# Antibody Fv design against a Flavobacteriaceae T9SS type A sorting domain-containing protein

Target sequence: MKILYLTAFLLVSLWSYGQEKPTAETGPSQEIPNFKLYPNPAYSDVVYITSDYNDTKIITVYDVLGEVVLRDRISTNSLNISRLVPGVYVLQVKERHKSMTRKLVVK

Starting Fv: VH: EVQLQQSGAELVRPGALVKLSCKASGFSIYDYFLHWVKQRPEQGLELIGWILPLMGMIIYDPKFQDKASITADTSSNTAYLQLSSLTSEDTAVYYCARADFDDFSYWGQGTTLTVSS VL: DIKMTQSPSSMSASLGESVTITCKASRDVSKFLSWYQQKPWKSPKTLIYYNSETADGVPSRFSGSGSGQDYSLTISSLESDDTATYYCLQQFNRYSTFGSGTKLELK

The site lay across the target's strands and loops. Tyr62, Val64, Val88 and Val90 offered nonpolar surface, while Glu31, Glu67, Arg71, Arg73 and Lys94 supplied charge. Binder residues are marked HC (heavy chain) or LC (light chain) and numbered sequentially along each chain; unmarked residues are the target's. Nothing was measured in the lab: all structures and effects on binding are model predictions.

## 1. HC Met55Trp

HC Met55Trp ranked far lower than the starting design, which remained the working design. In CDR-H2, methionine had lain against Val88, Val90 and Lys103. Tryptophan kept both valines and reached Val64 and Tyr89, but left Lys103 as the pose shifted. Its rigid ring probably fitted less well than a flexible chain.

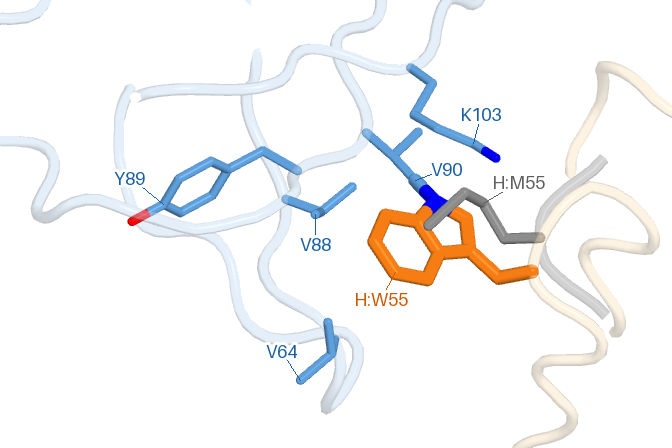
HC Met55Trp near Val64, Val88, Tyr89, Val90 and Lys103, with the old side chain gray, the new one orange and target residues blue. Only one of the repeated predictions is pictured each time, with dashes for its possible hydrogen bonds; the text follows the consensus of the predictions, so the two can differ.

## 2. LC Tyr49His

LC Tyr49His brought a predicted gain and entered the working design. The framework tyrosine had rested on Lys94, whereas the smaller histidine only grazed Lys94 and His97. The binder repositioned, bringing HC Phe101 against Gln92, Val93 and Lys94 while giving up hydrogen bonds to Ser99 and Thr101. The benefit may have come from this resettling.

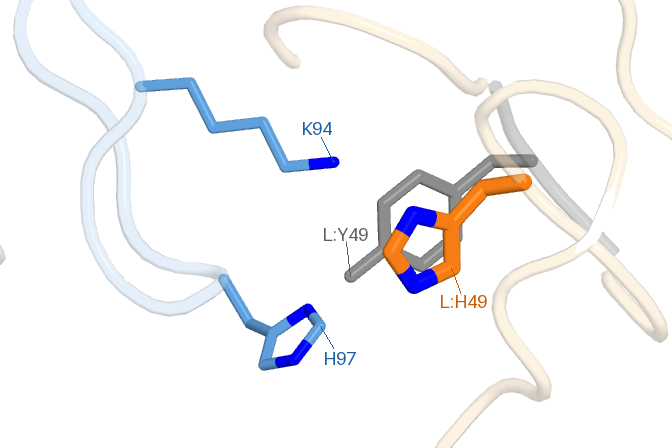
LC Tyr49His beside Lys94 and His97, with the old binder laid onto the new pose.

## 3. LC Arg94Lys

LC Arg94Lys left the ranking about level and was not kept. Lysine reproduced this CDR-L3 arginine's salt bridge to Glu67, hydrogen bond to the Leu65 backbone and packing on Gly66 and Glu67. Either cation seemed adequate, although LC Gln91 lost its backbone hydrogen bond to Arg71.

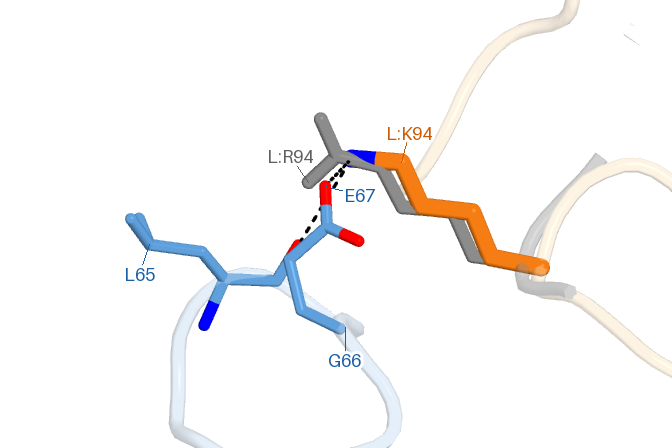
LC Arg94Lys beside Leu65, Gly66 and Glu67.

## 4. HC Met57Gly + HC Phe101Gln

HC Met57Gly + HC Phe101Gln was inferior by the score and was dropped. Glycine gave up the CDR-H2 contact with Val64. In CDR-H3, glutamine traded the ring's packing on Ile58, Val93 and Lys94 for hydrogen bonds to Thr60, Arg71 and the backbones of Ile58 and Gln92, in a shifted pose. Lost nonpolar contact may have outweighed these bonds, but neither substitution could be blamed alone.

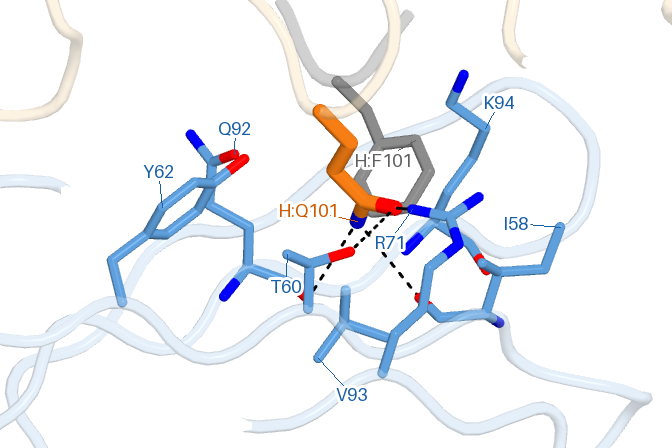
HC Phe101Gln among Ile58, Thr60, Arg71, Gln92, Val93 and Lys94.

## 5. HC Met55Leu + LC Phe92Glu

With HC Met55Leu + LC Phe92Glu, the prediction hardly moved, and the working design stood. Leucine retained Val88, Val90 and Lys103, missing only Tyr89, which suggested that a moderate aliphatic chain suited this patch. The CDR-L3 glutamate kept the backbone hydrogen bond to Arg71 and added a salt bridge to it. Small opposing effects could have cancelled.

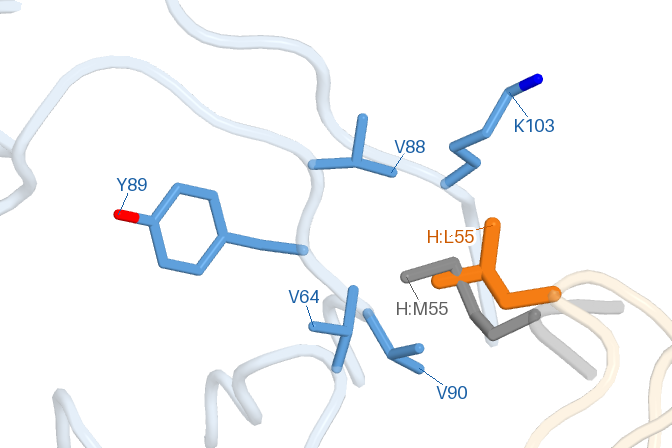
HC Met55Leu near Val88, Tyr89, Val90 and Lys103.

## 6. HC Leu54Phe + LC Phe32Tyr

A predicted loss followed HC Leu54Phe + LC Phe32Tyr, so both were discarded. The larger CDR-H2 residue extended its contact from Arg102 to Thr101 and Lys103, while the CDR-L1 tyrosine lay on Arg71 as phenylalanine had. The pose moved, and HC Met55 lost Val88. Added bulk may have disturbed the fit, though the two effects were not separated.

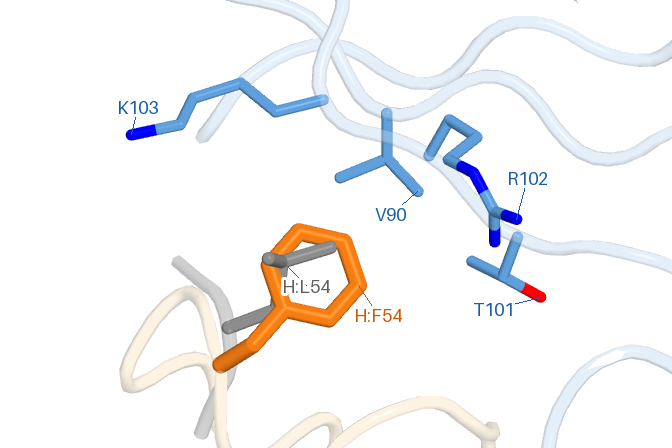
HC Leu54Phe near Val90, Thr101, Arg102 and Lys103.

## 7. HC Phe27Thr

HC Phe27Thr ranked about the same and was not adopted. The CDR-H1 phenylalanine had only brushed Thr26, and threonine made similarly faint contact with Ala24, Glu25 and Thr26. The ring apparently offered the interface little.

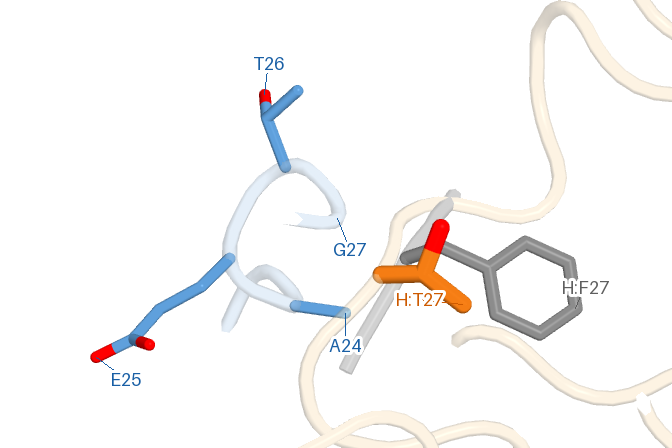
HC Phe27Thr near Ala24, Glu25, Thr26 and Gly27.

## 8. HC Ser28Thr

The score was essentially unchanged by HC Ser28Thr, and serine stayed. This CDR-H1 serine had packed on Thr26, which threonine merely skimmed despite its extra methyl group. That loop contact seemed to matter little.

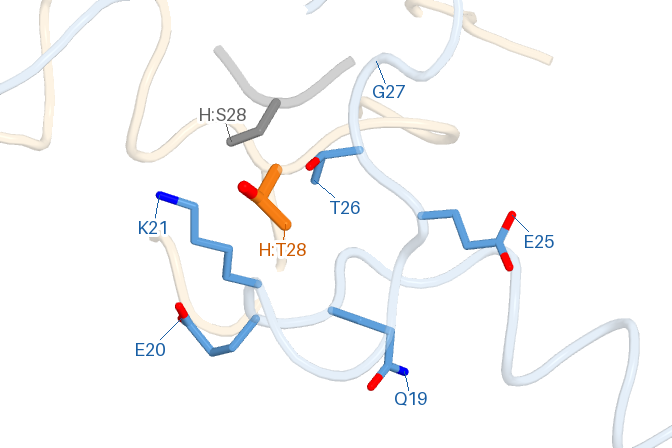
HC Ser28Thr near Glu25, Thr26 and Gly27.

## 9. HC Leu52His

HC Leu52His produced a large predicted loss and was rejected. Leucine in CDR-H2 had sat on Val90. Histidine lost that contact and scarcely reached Thr101, while HC Met55 came off Val88. A polar ring was probably a poor partner for these valines.

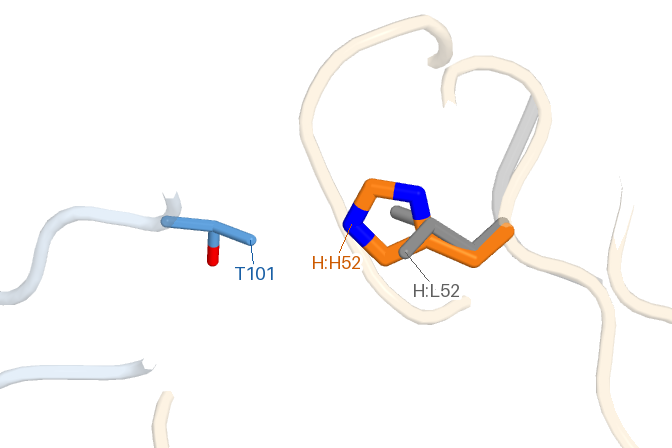
HC Leu52His near Thr101, with the old binder laid onto the new pose.

## 10. HC Asp100Ser

HC Asp100Ser ranked lower and was set aside. The CDR-H3 aspartate had been only marginally in contact with Gln92, as was serine with Tyr62 and Gln92, so direct contacts did not explain the result. The pose shifted, costing HC Phe101 its contact with Val93 and LC Glu53 its salt bridge to Lys94.

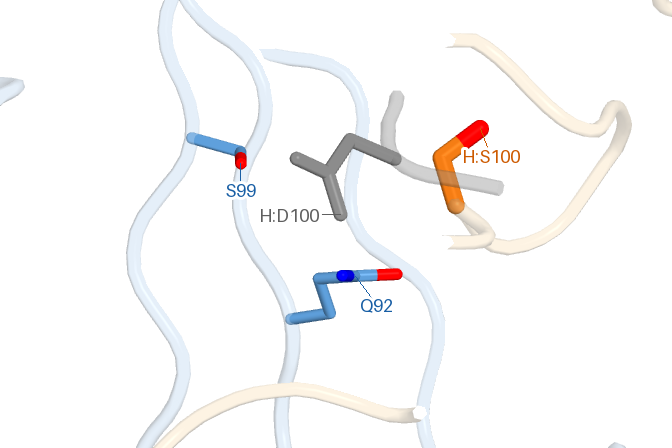
HC Asp100Ser near Gln92 and Ser99.

## 11. LC Phe32Ala

By the score, LC Phe32Ala was inferior, and phenylalanine was retained. Its ring had covered Arg71, whereas alanine made no lasting contact. In the altered pose, HC Asp102 switched its salt bridge from Lys94 to Arg71, and LC Tyr50 left Ile58. An aromatic face against arginine probably helped to seat the light chain.

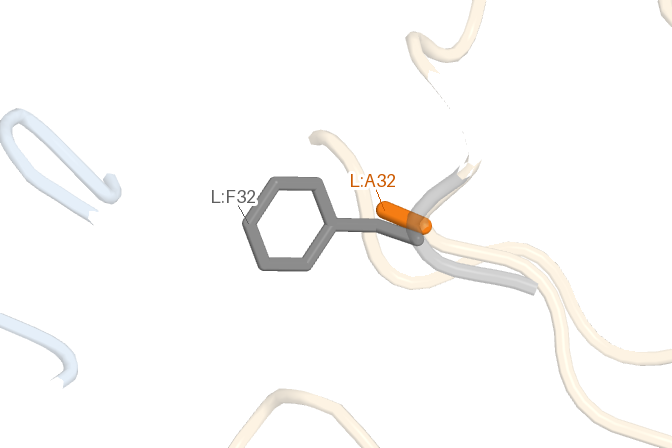
LC Phe32Ala, with the old binder laid onto the new pose and no target residue close enough to draw.

## 12. HC Ile59Tyr + HC Arg98Lys

HC Ile59Tyr + HC Arg98Lys ranked far lower, and neither was carried forward. The CDR-H2 tyrosine lost isoleucine's faint contact with Leu65 and Gly66. In CDR-H3, lysine failed to keep arginine's salt bridge to Glu31. The shifted pose also put HC Asp31 near the like-charged Glu31 and broke the bridge from HC Asp102 to Lys94. Poorer charge pairing was a plausible cause, although neither substitution was tried alone.

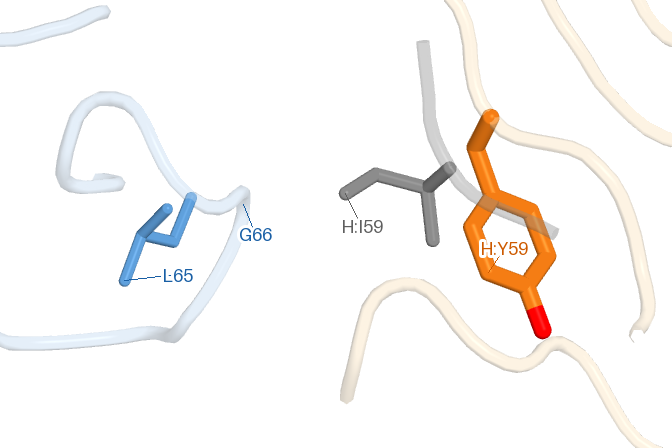
HC Ile59Tyr near Leu65 and Gly66.

## 13. HC Phe101Lys

A large predicted loss came with HC Phe101Lys, leaving the working design unchanged. Phenylalanine had contacted Ile58, Gln92, Val93 and Lys94. Lysine abandoned them all for Tyr62, Gly66 and Val68, and the binder moved. A long cation may have been unwelcome between Arg71 and Lys94.

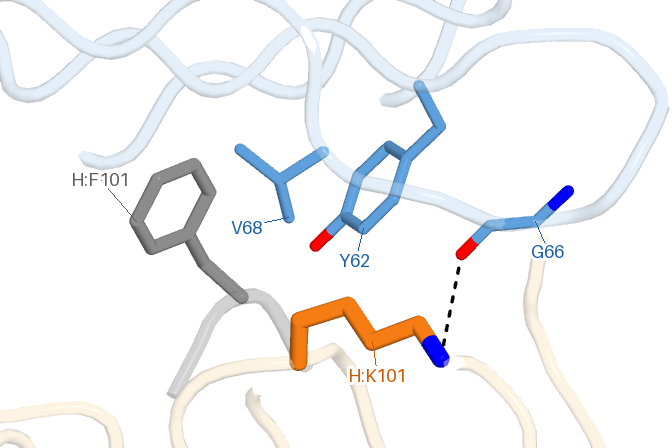
HC Phe101Lys near Tyr62, Gly66 and Val68, with the old binder laid onto the new pose.

## 14. HC Phe101Thr

HC Phe101Thr was superior by the score and joined LC His49 in the working design. Threonine preserved packing on Ile58, Gln92 and Val93, let go of Lys94 and hydrogen-bonded to the Ile58 backbone. The new pose restored hydrogen bonds from HC Asp31 to Thr101 and from HC Tyr32 to Ser99, but these had also returned in lower-ranked designs. More likely, a compact, neutral side chain helped by both packing and bonding in this pocket.

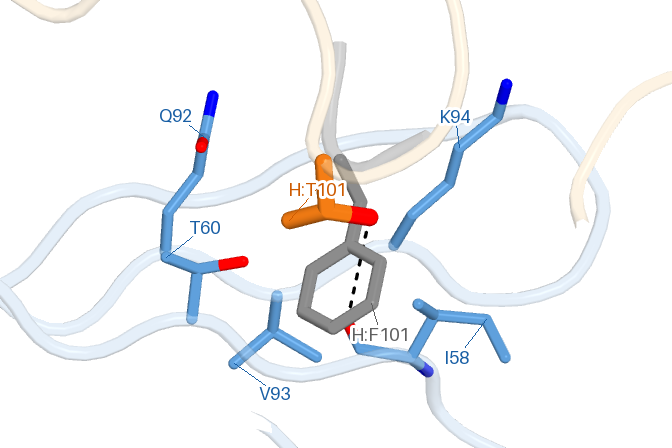
HC Phe101Thr among Ile58, Thr60, Gln92, Val93 and Lys94, with the old binder laid onto the new pose.

## 15. HC Tyr32Arg + LC Ala55Gly

HC Tyr32Arg + LC Ala55Gly ranked higher, and both were kept. In CDR-H1, arginine retained tyrosine's hydrogen bond to the Ser99 backbone, added another to Ser99 and formed a salt bridge with Glu31. The CDR-L2 glycine lightly touched His97, where alanine had made no stable contact, and LC Glu53 lost its bridge to Arg73. The new charge pair offered a plausible explanation, but its share was not isolated.

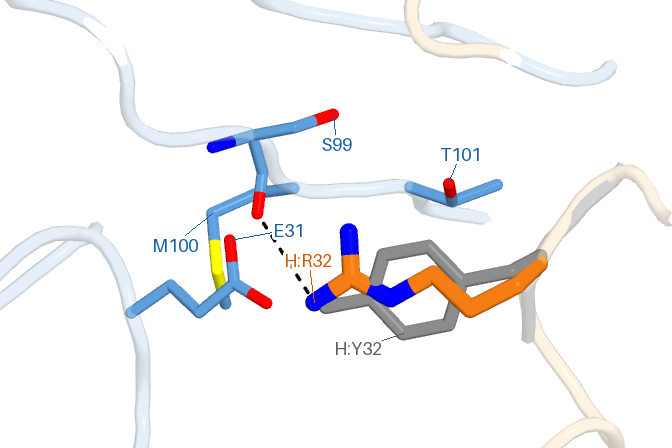
HC Tyr32Arg near Glu31, Ser99, Met100 and Thr101, with the old binder laid onto the new pose.

## The resulting design

The best design combined HC Tyr32Arg + HC Phe101Thr + LC Tyr49His + LC Ala55Gly. It ranked far higher than the start, with a confidently predicted interface.

Final Fv: VH: EVQLQQSGAELVRPGALVKLSCKASGFSIYDRFLHWVKQRPEQGLELIGWILPLMGMIIYDPKFQDKASITADTSSNTAYLQLSSLTSEDTAVYYCARADTDDFSYWGQGTTLTVSS VL: DIKMTQSPSSMSASLGESVTITCKASRDVSKFLSWYQQKPWKSPKTLIHYNSETGDGVPSRFSGSGSGQDYSLTISSLESDDTATYYCLQQFNRYSTFGSGTKLELK

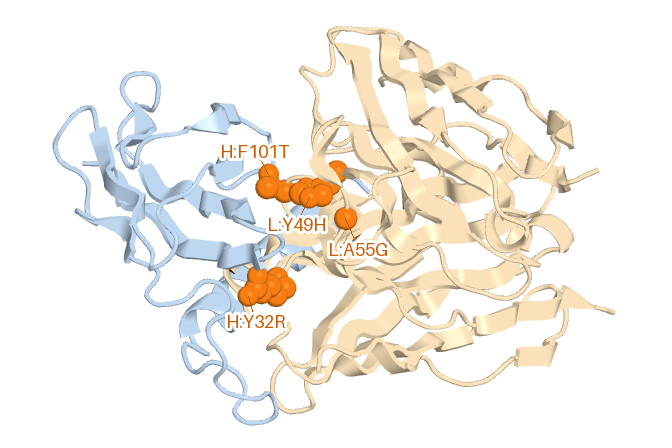
The final complex, with the target pale blue, the binder pale orange and side chains that differ from the start as orange spheres.

## What the target wants from a binder

The predictions favored nonpolar cover for the surface around Tyr62, Val64 and Val90, supplied by HC Phe33, HC Trp50, HC Leu52, HC Met55 and HC Met57. At HC 101 they favored compact, neutral threonine, which in the final model packed on Ile58, Gln92 and Lys94 and hydrogen-bonded to Thr60. Arg71 was best served by keeping an aromatic ring at LC 32, and histidine was preferred to tyrosine at LC 49.

Complementary charges completed the modelled interface: HC Arg32 and HC Arg98 faced Glu31, arginine or lysine at LC 94 faced Glu67, and HC Asp100, HC Asp102 and HC Asp103 paired with Lys94.

The predictions argued most strongly against tryptophan at HC 55, histidine at HC 52, lysine at HC 101 and the combination HC Ile59Tyr + HC Arg98Lys. They also disfavored alanine at LC 32 and serine at HC 100.